The target is a DUF488 domain-containing protein from Methanosarcina sp. Ant1. Its binding site is a helical surface where leucines lie among charged and polar side chains, and the binder is a 122-residue nanobody. All structures and binding outcomes here are computed rather than measured.

Target sequence: MLSQTYAANVENIRQSYPNAEFVAVMRDRPLCKYSYREYSLVPSKKLIANYNKSQRTKDDWEQFTLRFLEEMQPHVPSVAILRTAKRAQSKDIFLVSHEGPECGERCHRFLLLDLMSNVAKENGFEIKVIR

Starting nanobody: QVQLVESGGGSAQPGGSLRLSCAVSGSTSGFFVLGWFRQAPGKQRELVARITTSSGSTNYADSVKGRFTISRDNGWNTVYLQSNSLKPEDSAVYYCNVVRFNFKTFRLENYWGQGTQVTVSS

Modelled complex:
């Protein structure tokens, strides 16, 4: 199963999912206990800075999404996406970022859920995704 | 829907130039990559040039590098291929391609034009 959470909520999730992997997809070292860090799946500093300086409209988020999709095309992030999707067939995996619920679904951890779900289908398998 | 119409093809002499245009109708929302492909008789369709909308990064086939330039207007309503120093090997049907990201389905969609013929005399 593949899902997401934010760093401050990891310990709450761990109580219900004691065997889950918590994969940090954030630039700064998280203050929570995590399983490992997947730095290749983090938006570039430039991408984050450009969005934070914007008006943060729907169009601004769509531009962030397109640029993030471009940043995920190289071999290293592409392999990490497929590997994580494959592991989610037999393991409970939570993608962890810093942004709390105030961002809604406008966070790259949700984009990664969709990318991993699509890559799974393209490779002939499905994963259970809980947003 | 997205519709693509190529123009600017025709005949050229070796060493000549042609400027291909691809007119885009419909919404440009979600445009991710725009490109030019070509297909000569009896050959597979091959990439000529591509440009990404977010970074403007370009990529060219080795056979056209330094001779061909992809460009676009500010709104992505027209994509161009400036084709200089033409060779007989450049003779093909040239196709415009748009890869669009659908924000509702989170899927990539490919759109193709009908093509424009480029013929370079041998």
């Amino acid at each position: 199963m593949l899902s997401q959470t934010y760093a401050a909520n990891v310990e709450n999730i761990r109580q219900s999912y004691p065997n889950a992997e918590f994969v940090a997809v954030m630039r700064d070292r998280p203050l929570c206990k995590y399983s490992y860090r997947e730095y290749s799946l983090v938006p570039s500093k430039k991408l984050i800075a450009n969005y934070n300086k914007s008006q943060r409209t729907k169009d601004d988020w769509e531009q962030f999404t397109l640029r993030f999709l471009e940043e995920m095309q190289p071999h290293v992030p592409s392999v990490a996406i497929l590997r994580t999707a494959k592991r989610a067939q037999s393991k409970d995996i939570f993608l962890v970022s810093h942004e709390g619920p105030e961002c809604g679904e406008r966070c790259h951890r949700f984009l990664l859920l969709d990318l991993m779900s699509n890559v799974a289908k393209e490779n002939g398998f499905e994963i259970k995704v809980i947003r | 829907q997205v519709q693509l119409v190529e123009s600017g093809g025709g005949s050229a002499q070796p060493g000549g130039s042609l400027r291909l245009s691809c007119a885009v109708s419909g919404s440009t929302s979600g445009f991710f990559v725009l490109g030019w492909f070509r297909q000569a008789p009896g050959k597979q369709r091959e990439l000529v040039a591509r440009i990404t909308t977010s970074s403007g990064s370009t990529n060219y086939a080795d056979s056209v590098k330094g001779r061909f330039t992809i460009s676009r207007d500010n709104g992505w309503n027209t994509v161009y291929l400036q084709s200089n120093s033409l060779k007989p090997e450049d003779s093909a049907v040239y196709y415009c391609n748009v890869v669009r990201f659908n924000f509702k389905t989170f899927r990539l969609e490919n759109y193709w034009g009908q093509g424009t013929q480029v013929t370079v005399s041998s």

Numbering runs sequentially along each chain, without an antibody scheme. At the start, Phe32 in the binder's CDR1 loop rests against target Leu69, Glu70 and Gln73. In CDR2, Thr52, Ser54 and Ser55 hydrogen-bond to target Glu70. In CDR3, Phe101 and Phe103 cover target Thr65 and Leu66, while Phe106 reaches target Asp114 and Asn118. Each step alters the parent sequence, meaning the best design so far.

## Step 1: Neighbouring serines

Imagine a binder differing from the parent sequence only by S54Y/S55R. How would its affinity compare? It is predicted to be about the same, so the parent stays. Both CDR2 positions lose their hydrogen bonds to target Glu70, and the binder sits differently, with Tyr54 only grazing the surface and Arg55 near the target's like-charged Arg106. These contacts do not explain the even result.

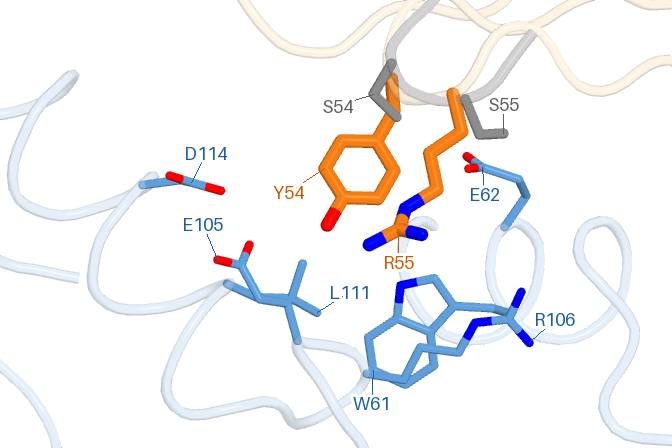
S54Y/S55R near target Glu62, Glu105, Arg106 and Asp114, with the old binder laid onto the new pose, old side chains gray, new ones orange and target residues blue. Here and below, any dashes link polar atoms that lie close in one sampled model; some don't hold up in repeat predictions, and the text doesn't count them.

## Step 2: Position 103

Does F103E compromise recognition of the target? Yes, severely in the prediction, and it is dropped. Binder Phe103 lies against target Glu62, Thr65 and Leu66, whereas the variant cannot be placed reliably. Glutamate probably sacrifices nonpolar packing while bringing negative charge toward Glu62.

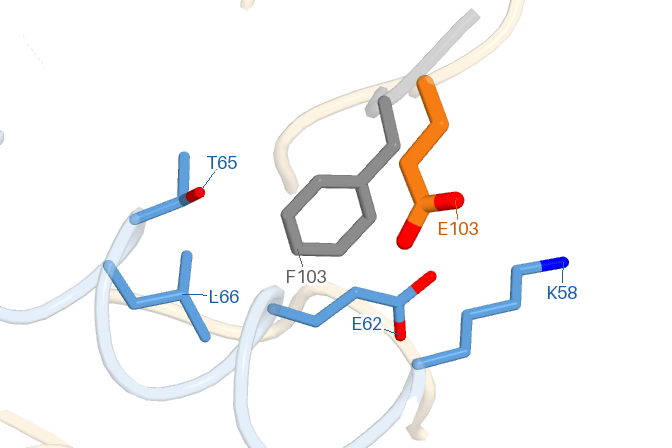
F103E laid onto the earlier pose, beside target Lys58, Glu62, Thr65 and Leu66.

## Step 3: Two threonines

Is T53V/T105H a stronger binder, a weaker one, or no different? Computed binding is roughly unchanged, and the parent stays. Neither position, in CDR2 and CDR3 respectively, touches the target consistently before or after, although the binder adopts another pose.

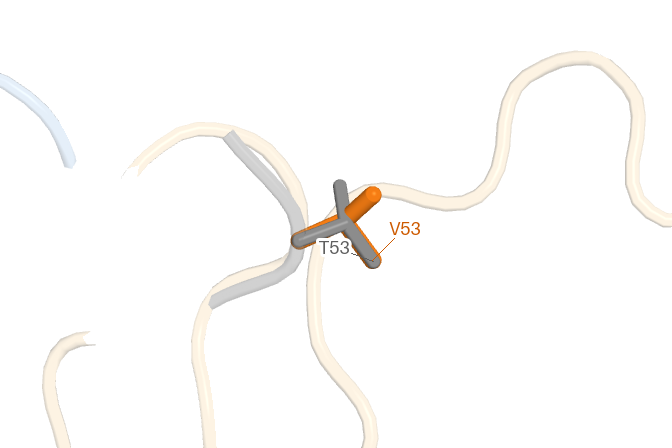
T53V with the old binder laid onto the new pose and no target residue close enough to draw.

## Step 4: Positions 54 and 101

How would affinity compare with S54M/F101V? It is predicted to be higher, and both replacements carry forward. Binder Met54 keeps contact with target Arg67, adds Leu66 and bonds to Glu70 through the backbone. The smaller Val101 retains only target Thr65. As the pose shifts, binder Arg50 forms a salt bridge with target Glu122. Neither replacement can be credited alone.

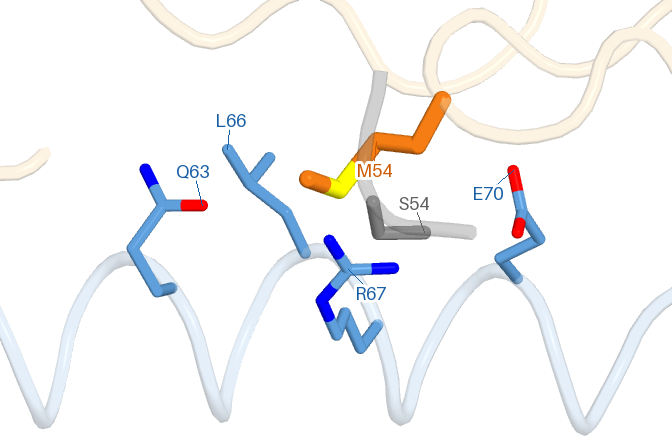
S54M beside target Gln63, Leu66, Arg67 and Glu70.

## Step 5: Positions 54 and 108

Does M54S/L108Y compromise recognition? No, modelled recognition improves, so the parent sequence now carries F101V/L108Y. The restored Ser54 hydrogen-bonds to target Glu70. In CDR3, Leu108 lay against target Asp114, Leu115 and Asn118, but Tyr108 instead hydrogen-bonds to Gln73. The pose shifts again, breaking the salt bridge and bringing binder Phe32 and Val101 onto target Leu66. Either replacement, or both, could be responsible.

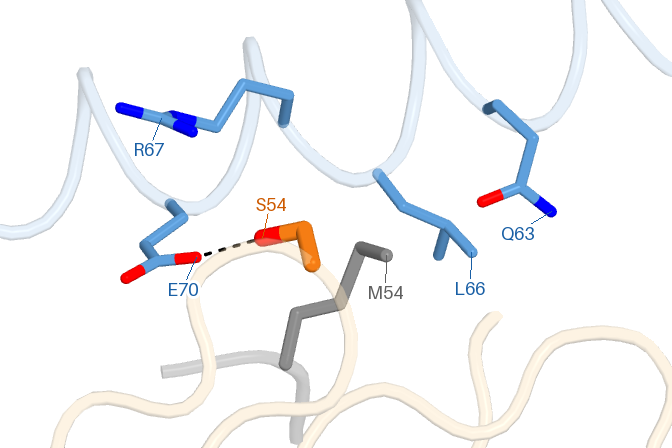
M54S beside target Gln63, Leu66, Arg67 and Glu70.

## Step 6: Two hydroxyls

Does F32Y/F103Y make binding stronger, weaker or no different? Much weaker, by prediction, so it is discarded. Both phenylalanines touch target Leu66 and its neighbours, and with tyrosines no dependable pose emerges. An added hydroxyl may be hard to accommodate in this packing, though we cannot tell at which position.

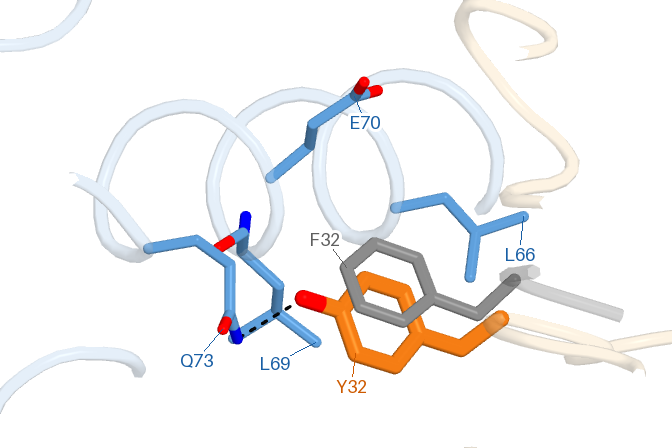
F32Y beside target Leu66, Leu69, Glu70 and Gln73.

## Step 7: Valine at 54

Suppose the only difference is S54V. Where does affinity go? It is predicted to fall, and serine stays. Valine still touches target Leu66 and Arg67 but loses the hydrogen bond to Glu70. Serine and methionine each allowed some bond to that glutamate, so its loss is a plausible cause. Binder Thr105 also loses its backbone bond to target Asn118.

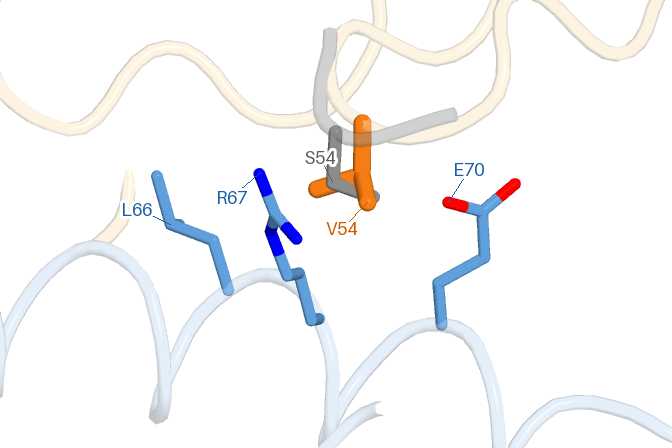
S54V beside target Leu66, Arg67 and Glu70.

## Step 8: Positions 30 and 107

Does G30Y/R107N impair recognition? Yes, the computed loss is large, and neither is kept. In CDR1, Gly30 only skims target Leu66, while Tyr30 gains packing and a hydrogen bond with Glu62. Binder position 107 remains peripheral. Elsewhere, however, hydrogen bonds to target Asn118 and Gln73 disappear, suggesting that a new contact can come at the expense of more useful ones.

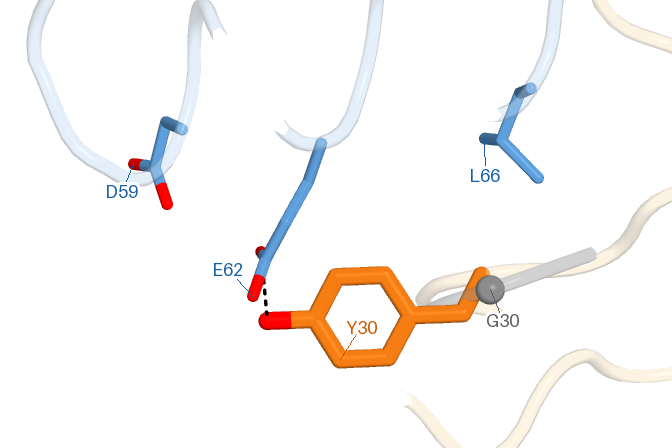
G30Y beside target Asp59, Glu62 and Leu66.

## Step 9: Position 33

Would you class V33S as stronger, weaker or unchanged? It is a stronger binder in the prediction and joins the parent sequence. Neither valine nor serine at this CDR1 position makes lasting contact with the target, and neighbouring Phe32 loses touch with target Leu66. The contacts leave this gain unexplained.

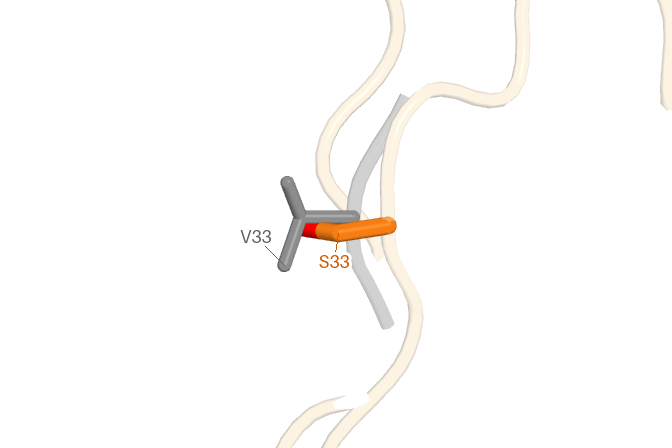
V33S, with no target residue near enough to draw.

## Step 10: Glycine at 105

Picture the parent with only T105G. How does its affinity compare? It is predicted to be lower, so threonine stays. Binder Thr105 makes a backbone hydrogen bond to target Asn118, which glycine fails to maintain, and Tyr108 loses its bond to target Gln73. Glycine has the same backbone bonding groups, but its flexibility may unsettle CDR3.

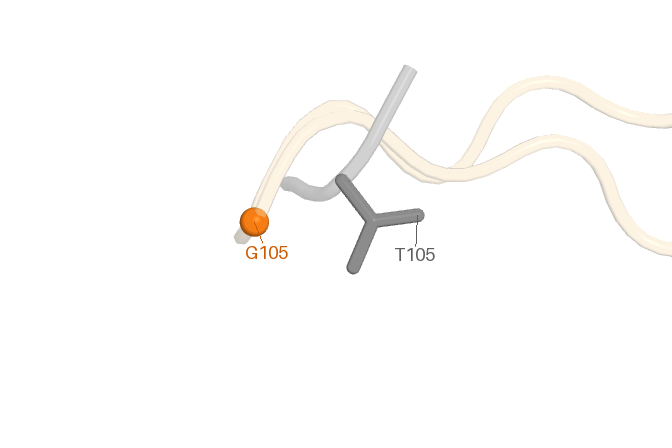
T105G, with no target residue within drawing distance.

## Step 11: Leucine at 108

Does Y108L compromise recognition? Yes, modelled binding drops sharply, and the parent is retained. The hydrogen bond to target Gln73 gives way to packing against Asp114 and Leu115. The binder shifts, taking Val101 off target Leu66 and Leu69, and that lost nonpolar contact may contribute to the drop.

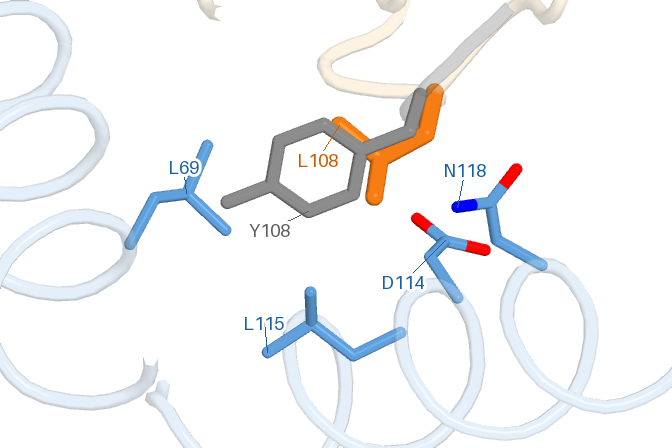
Y108L near target Leu69, Asp114, Leu115 and Asn118, with the old binder laid onto the new pose.

## Step 12: Positions 101 and 107

Is V101I/R107G stronger, weaker or the same? Predicted binding is weaker, and the pair is set aside. Like valine, Ile101 touches target Leu66 and Leu69. Gly107 removes a positive charge near target Lys121 and only brushes Asn118. Relieving repulsion ought to help, so the contacts offer no clear explanation.

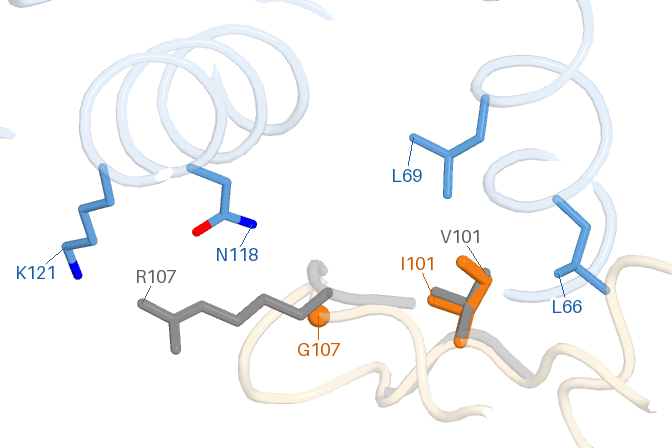
V101I/R107G beside target Leu66, Leu69, Asn118 and Lys121.

## Step 13: Positions 52 and 103

What would T52N/F103P do to affinity? The computed affinity is far lower, and the parent stays. Binder Thr52 hydrogen-bonds to target Glu70, and Phe103 covers target Glu62, Thr65 and Leu66, but the variant has no reliable placement. Proline removes the aromatic ring and constrains the backbone, though asparagine may share the blame.

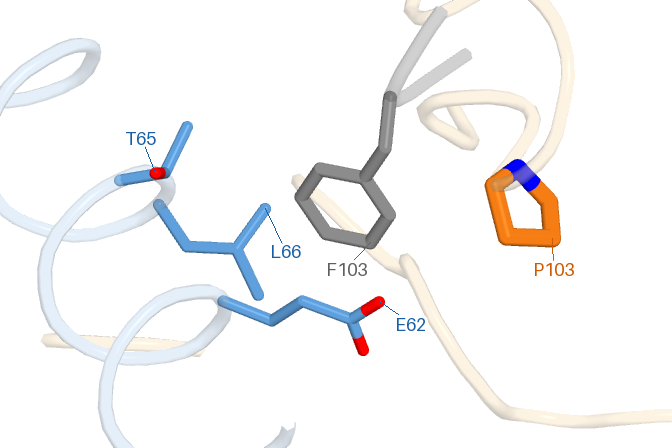
F103P laid onto the earlier pose, beside target Glu62, Thr65 and Leu66.

## Step 14: Positions 52 and 108

Does recognition suffer with T52N/Y108D? Yes, greatly in the prediction, so neither carries forward. The parent's residues hydrogen-bond to target Glu70 and Gln73, while the variant's pose is uncertain. T52N also appears in the previous step, but without a test on its own, its role remains unresolved.

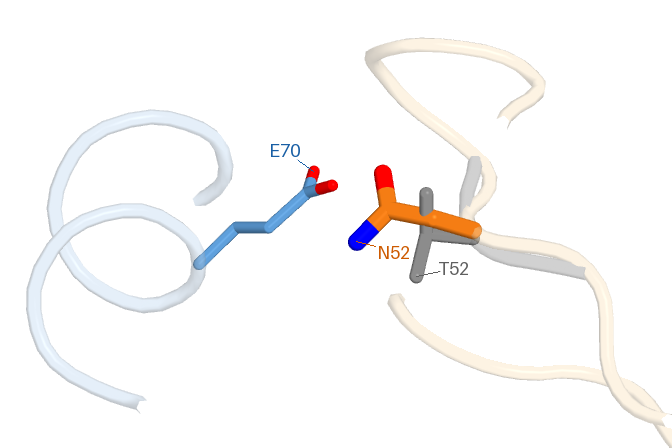
T52N laid onto the earlier pose, beside target Glu70.

## Step 15: Positions 106 and 108

Where does F106I/Y108L belong: stronger, weaker or unchanged? It is predicted to be stronger and becomes the parent sequence. Binder Phe106 touched target Thr65, Leu111 and Asp114. Ile106 trades Thr65 for Leu69 and Leu115 and keeps the backbone bond to Asn118. Binder Arg107 now bonds to Asn118 too, while Leu108 only grazes target Leu69 and Gln73.

Because Y108L alone fares badly in the same parent, the credit points to F106I, at least alongside Leu108. Branched isoleucine probably fits among the target's leucines better than a flat ring does.

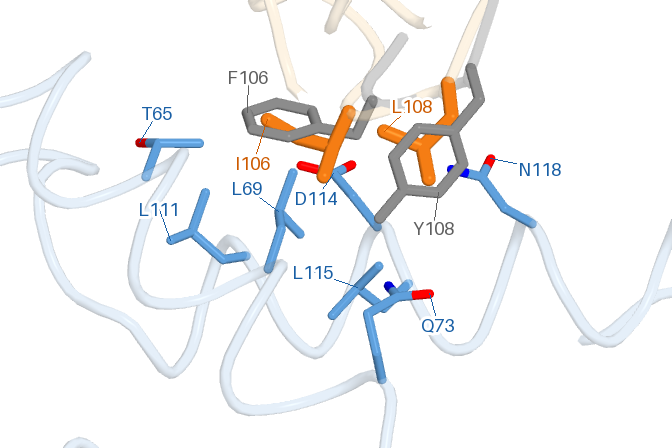
F106I/Y108L beside target Leu69, Gln73, Leu111, Asp114, Leu115 and Asn118.

## Step 16: Glutamine at 32

Imagine the parent with F32Q alone. How would affinity compare? It is predicted to be far lower, and phenylalanine stays. The ring lies across target Leu66, Leu69, Glu70 and Gln73, all of which glutamine scarcely reaches. A flexible, polar side chain seems a poor substitute for that broad nonpolar face.

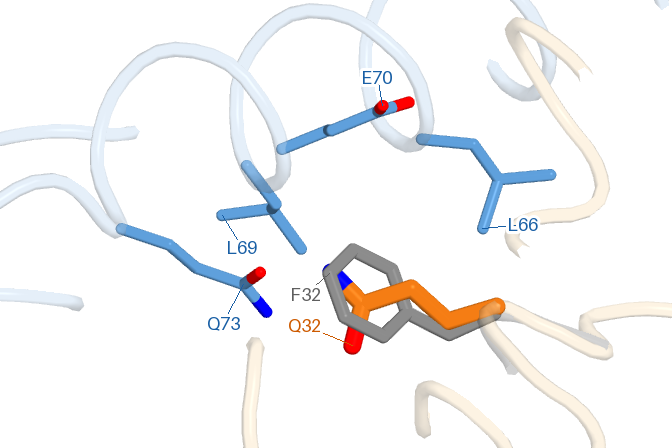
F32Q beside target Leu66, Leu69, Glu70 and Gln73.

## What this target wants

The best design carries V33S/F101V/F106I. It is predicted to bind far better than the starting nanobody, with a confidently modelled interface.

Final sequence: QVQLVESGGGSAQPGGSLRLSCAVSGSTSGFFSLGWFRQAPGKQRELVARITTSSGSTNYADSVKGRFTISRDNGWNTVYLQSNSLKPEDSAVYYCNVVRVNFKTIRLENYWGQGTQVTVSS

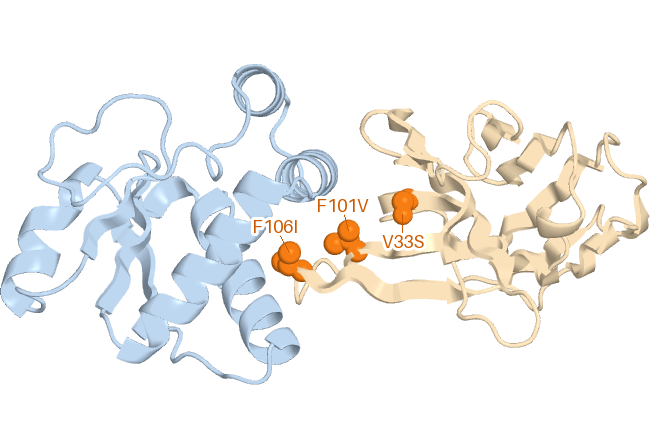
The whole final complex, with the target pale blue, the binder pale orange and the side chains changed by V33S/F101V/F106I as orange spheres.

The predictions favor nonpolar cover for the target's leucines: phenylalanine at binder positions 32 and 103, compact valine at 101 against Leu66 and Leu69, and isoleucine at 106 among Leu69, Leu111 and Leu115. Around this patch, they favor small hydroxyl-bearing residues at binder positions 52, 54 and 55, with Thr52 and Ser55 hydrogen-bonding to target Glu70 in the final model. Binder Thr105, Ile106 and Arg107 hold target Asn118, largely through the backbone. Serine is preferred at binder position 33 for reasons unclear, and the choice at 108 appears to depend on 106.

The predictions argue against glutamine at binder position 32, glutamate at 103, valine at 54, glycine at 105, and tyrosines at 32 and 103 together. They also caution against adding contacts at the rim when existing hydrogen bonds are lost in exchange.